Side-chain swaps in an antibody Fv modelled against a BON domain-containing protein

Target, a BON domain-containing protein from Rhizobiaceae: MLFPVLSNGVLTPDLGSTEATIACVLAYTYGLEECRIDVSVRDDHVLLSGTAPSCEAIEMAIGIAADLSPRRVVSDIEIVAPTAA

Starting Fv: VH: EVQLVQSGAEVKKPGESLKISCKGSGYRSTVGYAGWVRQMPGKGLEWMGDIDLRSGKTYYSEKFKVQVTISADKSISTAYLQWSSLKASDTAMYYCARTVDYSEINFAYWGQGTLVTVSS VL: DIVMTQTPLSLSVTPGQPASISCRSSQSLLDEDGKNLLHWYLQKPGQSPQLLIYEASNRDEGVPDRFSGSGSGTDFTLKISRVEAEDVGVYYCMQSYGSSETFGQGTKVEIK

Co-folded model of the target and the binder:
Amino acid sequence: MLFPVLSNGVLTPDLGSTEATIACVLAYTYGLEECRIDVSVRDDHVLLSGTAPSCEAIEMAIGIAADLSPRRVVSDIEIVAPTAA
Amino acid sequence: EVQLVQSGAEVKKPGESLKISCKGSGYRSTVGYAGWVRQMPGKGLEWMGDIDLRSGKTYYSEKFKVQVTISADKSISTAYLQWSSLKASDTAMYYCARTVDYSEINFAYWGQGTLVTVSS
Amino acid sequence: DIVMTQTPLSLSVTPGQPASISCRSSQSLLDEDGKNLLHWYLQKPGQSPQLLIYEASNRDEGVPDRFSGSGSGTDFTLKISRVEAEDVGVYYCMQSYGSSETFGQGTKVEIK
């Protein structure tokens, strides 16, 4: 089983706390194990990028980010089929 | 195909309330953003605000945030724009617009518009 | 708010000739992933706006290849290689980088 690998964002006093919180929750969320999601927090947006195996995984990641921040969520996550796809 | 169908034209008097709607069809999920755009007679487009269809969070233009309320009922795929007290200066065409998903805030789908006329 | 400035505001074009519309933003629209968050719309007479170009240079589905977008950062251009009668209308740029989306003033394209 591959753990989701989130790139650790650069921690800053404020943006790094939000970014790290989202990255941490995504990293330990059941069902996202095959994702590689990078989290970037800009002034008024949370950008999710990287790869996921399905649309359902992407939607779950978006929901988590939206629940943890008042910012808009924008997703640049690409679907990469699992090894059997 | 994806369609956005707005409620019909409205003729109102100053001080009256109004809620107009934008119903989406041709898709089964409540993902992405639904926005409202004003076009005053003979003028350009103005973004008023949008709503995240999953979370219900709203984002407003500073110009409009005390003047209107944006909401959605995701069970019926419908977004709303609401005034508590209309002014004559609210006379305009109002478009709803929607993103495909969360990938971009580029409004790919548009409703037909709702003409709101506010006059004594 | 990010101010979007279009030039020209009006353009009269002989059929079959090219047209070019400029859009300038008050700050860079380039995001962290290298995408320019600038989009082009056309509003034909009596119709709703329709998306033409997203992220500066990508044509939306069904948009003819005579439309192309270019530019980066603060300066963007929409080009129509050969203007046709159905291309008349008002063209708007829109930015989605800031907390508030904003449109340019619009460029009216007419056939002369």

The site spanned a target helix (E59 to A66), a loop and strand (S69 to D76), and the neighbouring R42 and D44. Binder residues are marked VH or VL and numbered sequentially along each chain; unmarked residues are the target's. All structures and binding effects were computed, and none was measured.

1. VH D50Q seemingly had lower predicted affinity than the starting design, which remained the baseline. The aspartate had formed a salt bridge with R72, which neutral glutamine cannot do. The lost charge was the likely cause, although the candidate could not be placed reliably on the target.

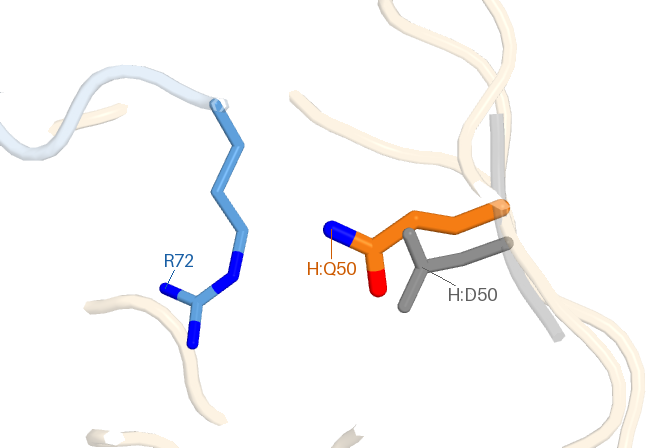
VH D50Q beside R72, with the old side chain gray, the new one orange and the target blue. Here and below, any dashes link polar atoms that lie close in one sampled model; the description keeps to bonds found in a majority of the models.

2. With VL L37R in place, the Fv was predicted to bind much as before. Leucine had made no steady contact, whereas arginine hydrogen-bonded to H45; elsewhere, VH R54 lost its packing on G63. The new bond brought no evident net benefit, and the swap was dropped.

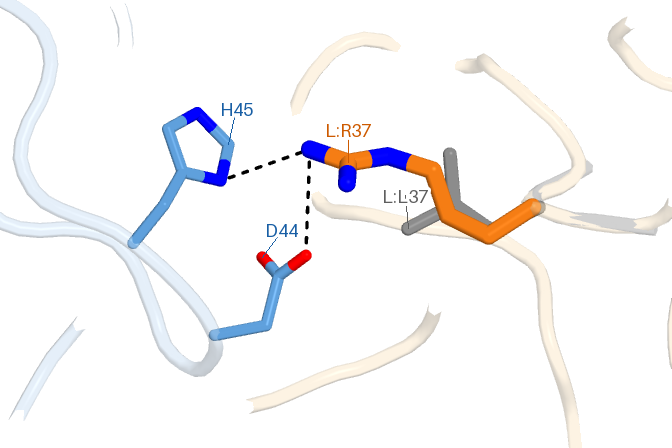
VL L37R near D44 and H45, with the old binder laid onto the new pose.

3. The predicted verdict on VH I105Q/VL G98T was steady binding. Glutamine only grazed V74, where isoleucine had packed, and threonine, like the glycine before it, scarcely reached D44. VH R54 again left G63. The contacts did not explain why the reduced packing was tolerated, and the baseline stood.

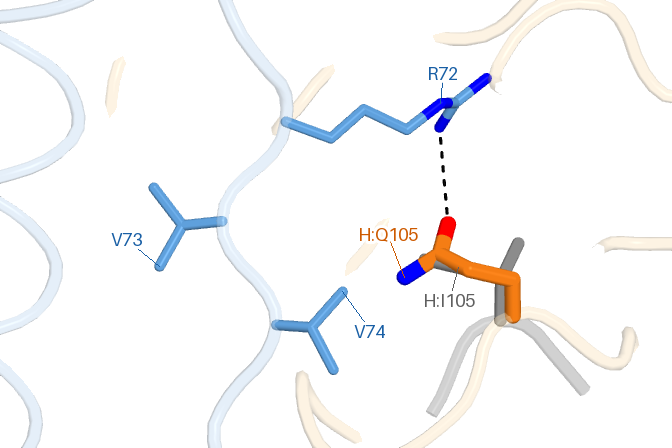
VH I105Q with R72, V73 and V74.

4. Against the baseline, the modelled binding of VH S55D was judged probably worse. Serine had lightly touched A66, and no dependable structure emerged with aspartate. A charge may have been unwelcome beside that nonpolar helix residue, and serine was kept.

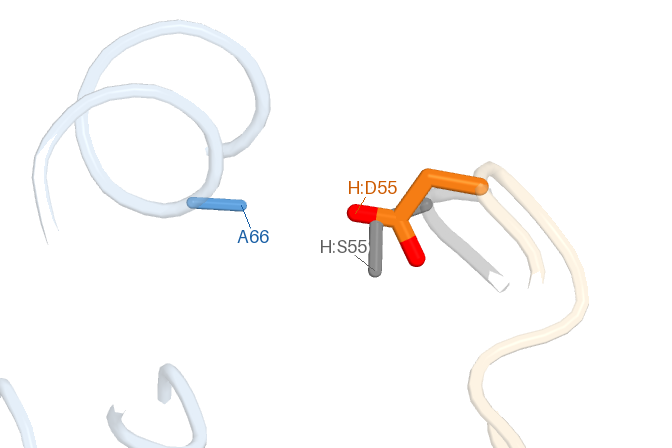
VH S55D beside A66.

5. Predicted affinity appeared lower for VH D50Q/R54Y, which was set aside. The original residues had paired with R72 and rested against G63, respectively, but the new arrangement was uncertain. Since VH D50Q had been unfavourable alone, the tyrosine could not be assigned any blame.

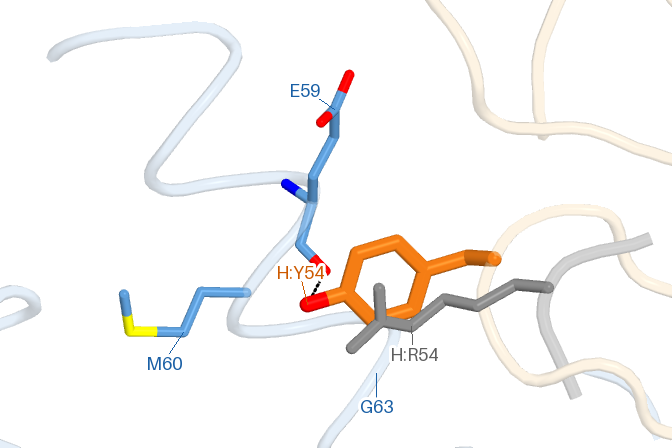
VH R54Y with E59, M60 and G63.

6. Once VL S96T was introduced, the Fv was expected to bind as before. Neither serine nor threonine engaged the target consistently. Packing of VH V31 on E59 and VH R54 on G63 disappeared without apparent cost, and the baseline was unchanged.

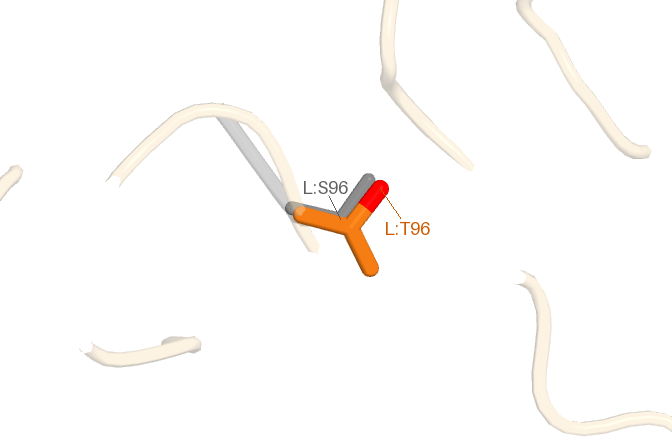
VL S96T, with the old binder superimposed on the new pose.

7. For VH Y102H/VL E101Y, the computed verdict was improved binding, making it the new baseline. Histidine preserved both the packing on I62 and the backbone-to-backbone hydrogen bond with S75. VL Y101 replaced a salt bridge to R72 with a hydrogen bond and packing, while VH V31 lost contact with E59. This comparison alone could not divide the credit between the swaps.

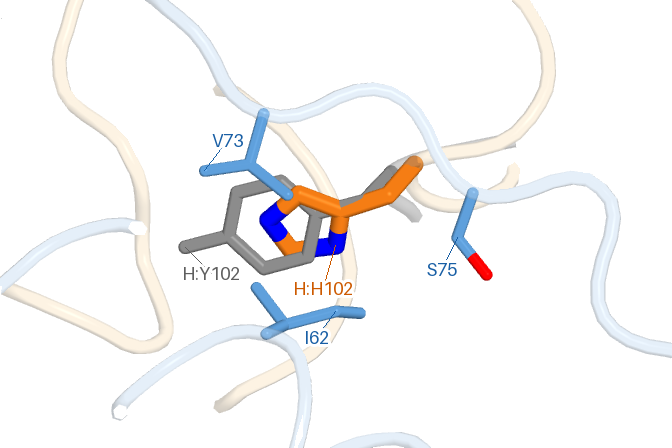
VH Y102H with I62, V73 and S75.

8. The reversion VL Y101E was judged equivalent to the baseline in predicted binding. The salt bridge to R72 returned in place of tyrosine's hydrogen bond and packing, and VL Y97 came away from R42. R72 apparently accepted either partner, suggesting that VH Y102H had supplied much of the preceding gain, though its unchanged contacts did not show how. VL Y101 was retained.

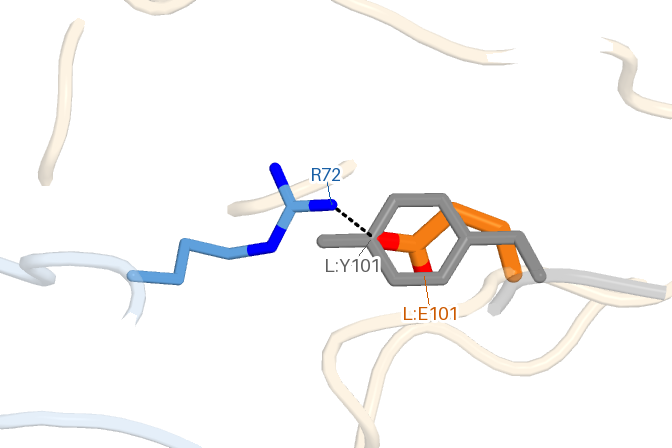
VL Y101E beside R72.

9. VL K35N seemingly left predicted affinity the same. In the baseline, lysine formed a salt bridge with D76, whereas asparagine found no lasting partner. Such bridges can yield little when water competes for the charges, as may have happened here. The swap was not carried forward.

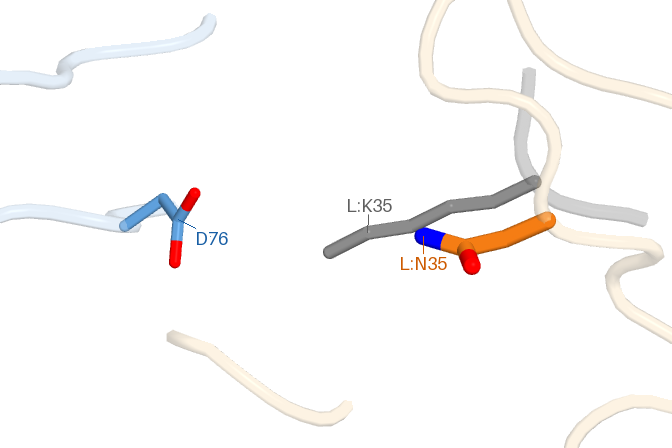
VL K35N beside D76.

10. With VL S99D, the Fv was predicted to bind more loosely, so serine stayed. Serine had brushed D44 and R72, while aspartate brushed only R72. The salt bridge from VH R28 to E59 and the packing of VL Y97 on R42 were also lost. Repulsion from D44 may have unsettled the fit.

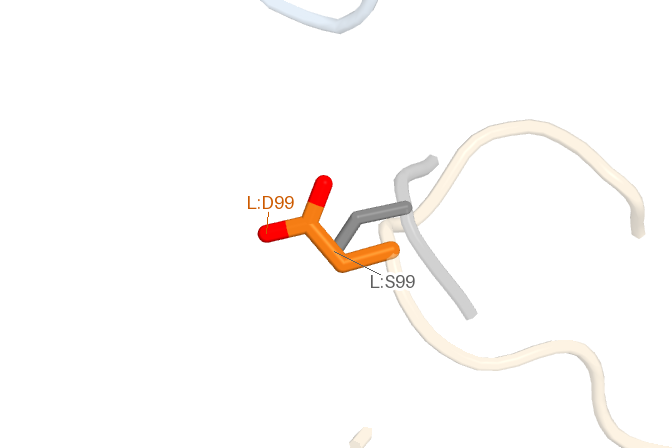
Close-up of VL S99D.

11. The modelled verdict on VH Y59A/VL D33G was greatly worsened binding, and neither swap was kept. Tyrosine had hydrogen-bonded to the backbone of P70 and R71 and lain against R71 and R72, while VL D33 had sat near the like-charged D76. The candidate had no trustworthy pose. Loss of the ring and hydroxyl was a plausible cause, but the swaps were not separated.

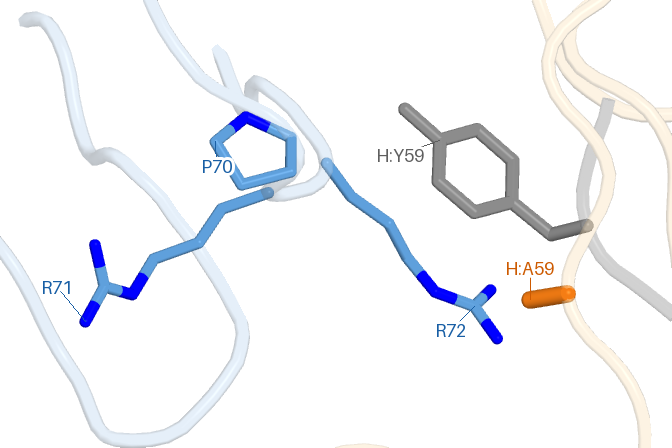
VH Y59A with P70, R71 and R72.

12. Compared with the baseline, VH I105L was judged better in predicted binding and was carried forward. Both isomers packed against V74, but leucine branches farther from the backbone and may have fitted more comfortably. VL D33 also exchanged its proximity to D76 for a salt bridge with R42, as VL Y97 lost its packing there.

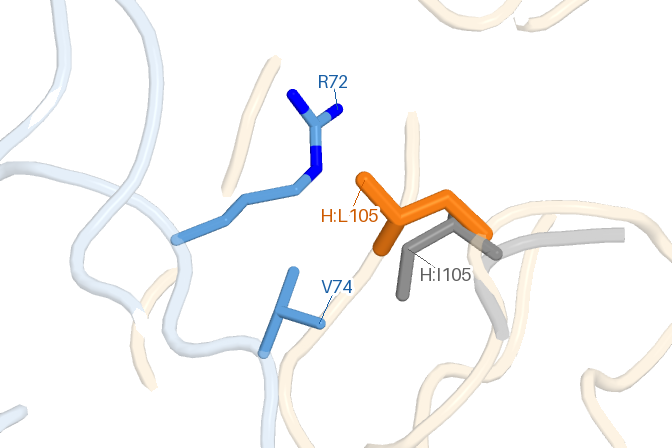
VH I105L with R72 and V74.

13. Computed affinity appeared far lower for VH Y59R, and the baseline held. Tyrosine had bonded to the backbone of P70, R71 and R72 while packing against both arginines. No reliable complex was obtained with the replacement, which presumably sacrificed that fit and brought positive charge to an already positive loop.

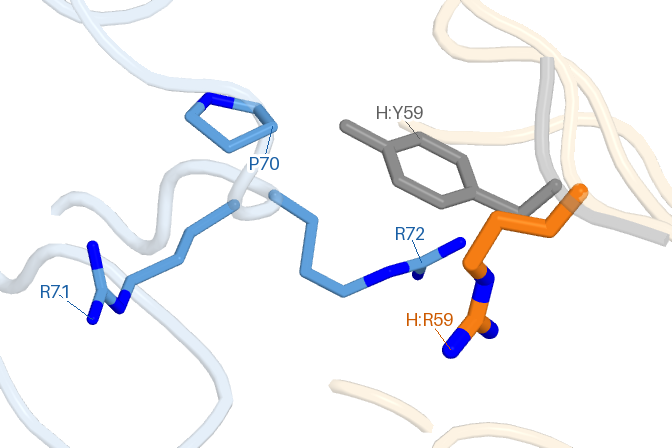
VH Y59R with P70, R71 and R72.

14. Once VH L105V was made, the Fv was expected to bind less tightly. Valine lost leucine's steady contact with V74, VL D33 moved from R42 back toward D76, and the backbone of VL S99 lost its hydrogen bond to R72. Since glutamine had been tolerated in candidate 3, reach may have mattered more than hydrophobicity alone. Leucine remained.

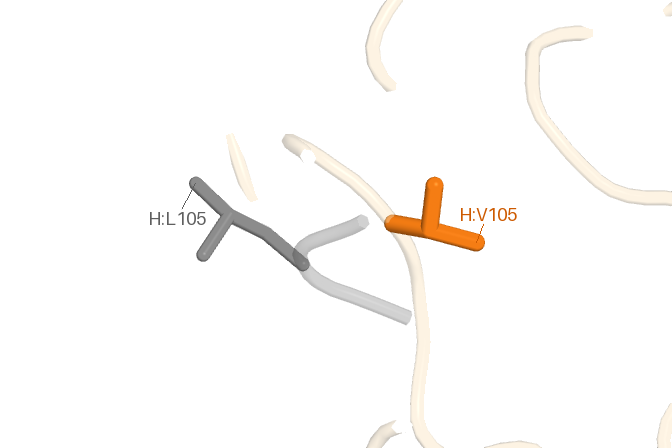
VH L105V, with the old binder overlaid on the new pose.

15. For VH Y33R/VL Y101N, the predicted verdict was much weaker binding, and both tyrosines were kept. Each had packed against R72, with VH Y33 hydrogen-bonding to the V73 backbone and VL Y101 to R72. The new geometry was unresolved. Removing both rings and adding a positive charge near R72 probably disrupted this region, although neither swap was tested alone.

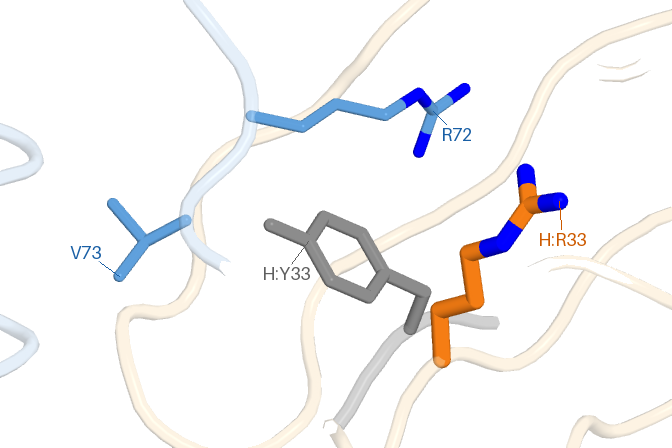
VH Y33R with R72 and V73.

16. The modelled binding of VH R54I was judged better, and it became the baseline. Arginine had packed against E59 and I62, forming a salt bridge and a backbone hydrogen bond with E59. Isoleucine kept only the packing. The bond from VH Y59 to the R72 backbone and the bridge from VL K35 to D76 also vanished. A compact nonpolar side chain may have covered the helix at less cost in lost hydration and flexibility.

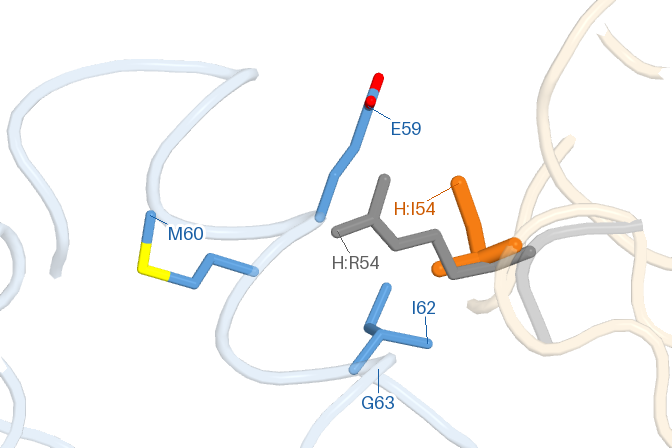
VH R54I with E59, M60, I62 and G63.

17. VH D52N seemingly had the same predicted affinity as the baseline and was not adopted. Aspartate and asparagine both made only glancing contact with I62 and A66, suggesting that charge mattered little here. New packing of VH T30 against C55 and E59 brought no evident advantage.

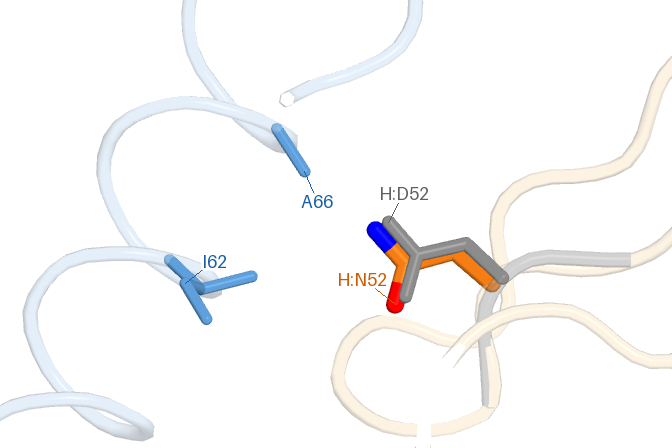
VH D52N with I62 and A66.

The best design overall was candidate 16, which carried VH R54I/Y102H/I105L and VL E101Y. It was predicted to bind far better than the start, and its interface was modelled with confidence.

Final Fv: VH: EVQLVQSGAEVKKPGESLKISCKGSGYRSTVGYAGWVRQMPGKGLEWMGDIDLISGKTYYSEKFKVQVTISADKSISTAYLQWSSLKASDTAMYYCARTVDHSELNFAYWGQGTLVTVSS VL: DIVMTQTPLSLSVTPGQPASISCRSSQSLLDEDGKNLLHWYLQKPGQSPQLLIYEASNRDEGVPDRFSGSGSGTDFTLKISRVEAEDVGVYYCMQSYGSSYTFGQGTKVEIK

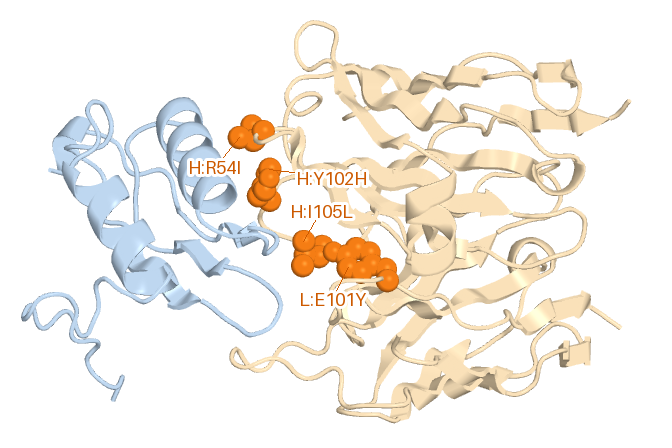
The final complex, with the target pale blue, the binder pale orange and the side chains that differ from the start as orange spheres.

Taken together, the predictions favoured a binder built around R72, with an acid at VH 50 to pair with it and tyrosines at VH 33 and VH 59 to pack against it and bond to nearby backbone. VL 101 could be tyrosine or glutamate. Beyond this centre, they favoured isoleucine at VH 54 against E59 and I62, leucine at VH 105 against V74, and probably histidine at VH 102 beside I62, V73 and S75. In the final model, VH K57 also bonded to the backbone of A66 and S69, while salt bridges joined VH K74 to E59 and VL D33 to R42.

The predictions argued against neutralising VH 50, trading the tyrosines around R72 for arginine, shortening VH 105 to valine, or placing aspartate at VL 99 and probably VH 55. Adding or removing a peripheral polar contact, as at VL 37 and VL 35, made little computed difference.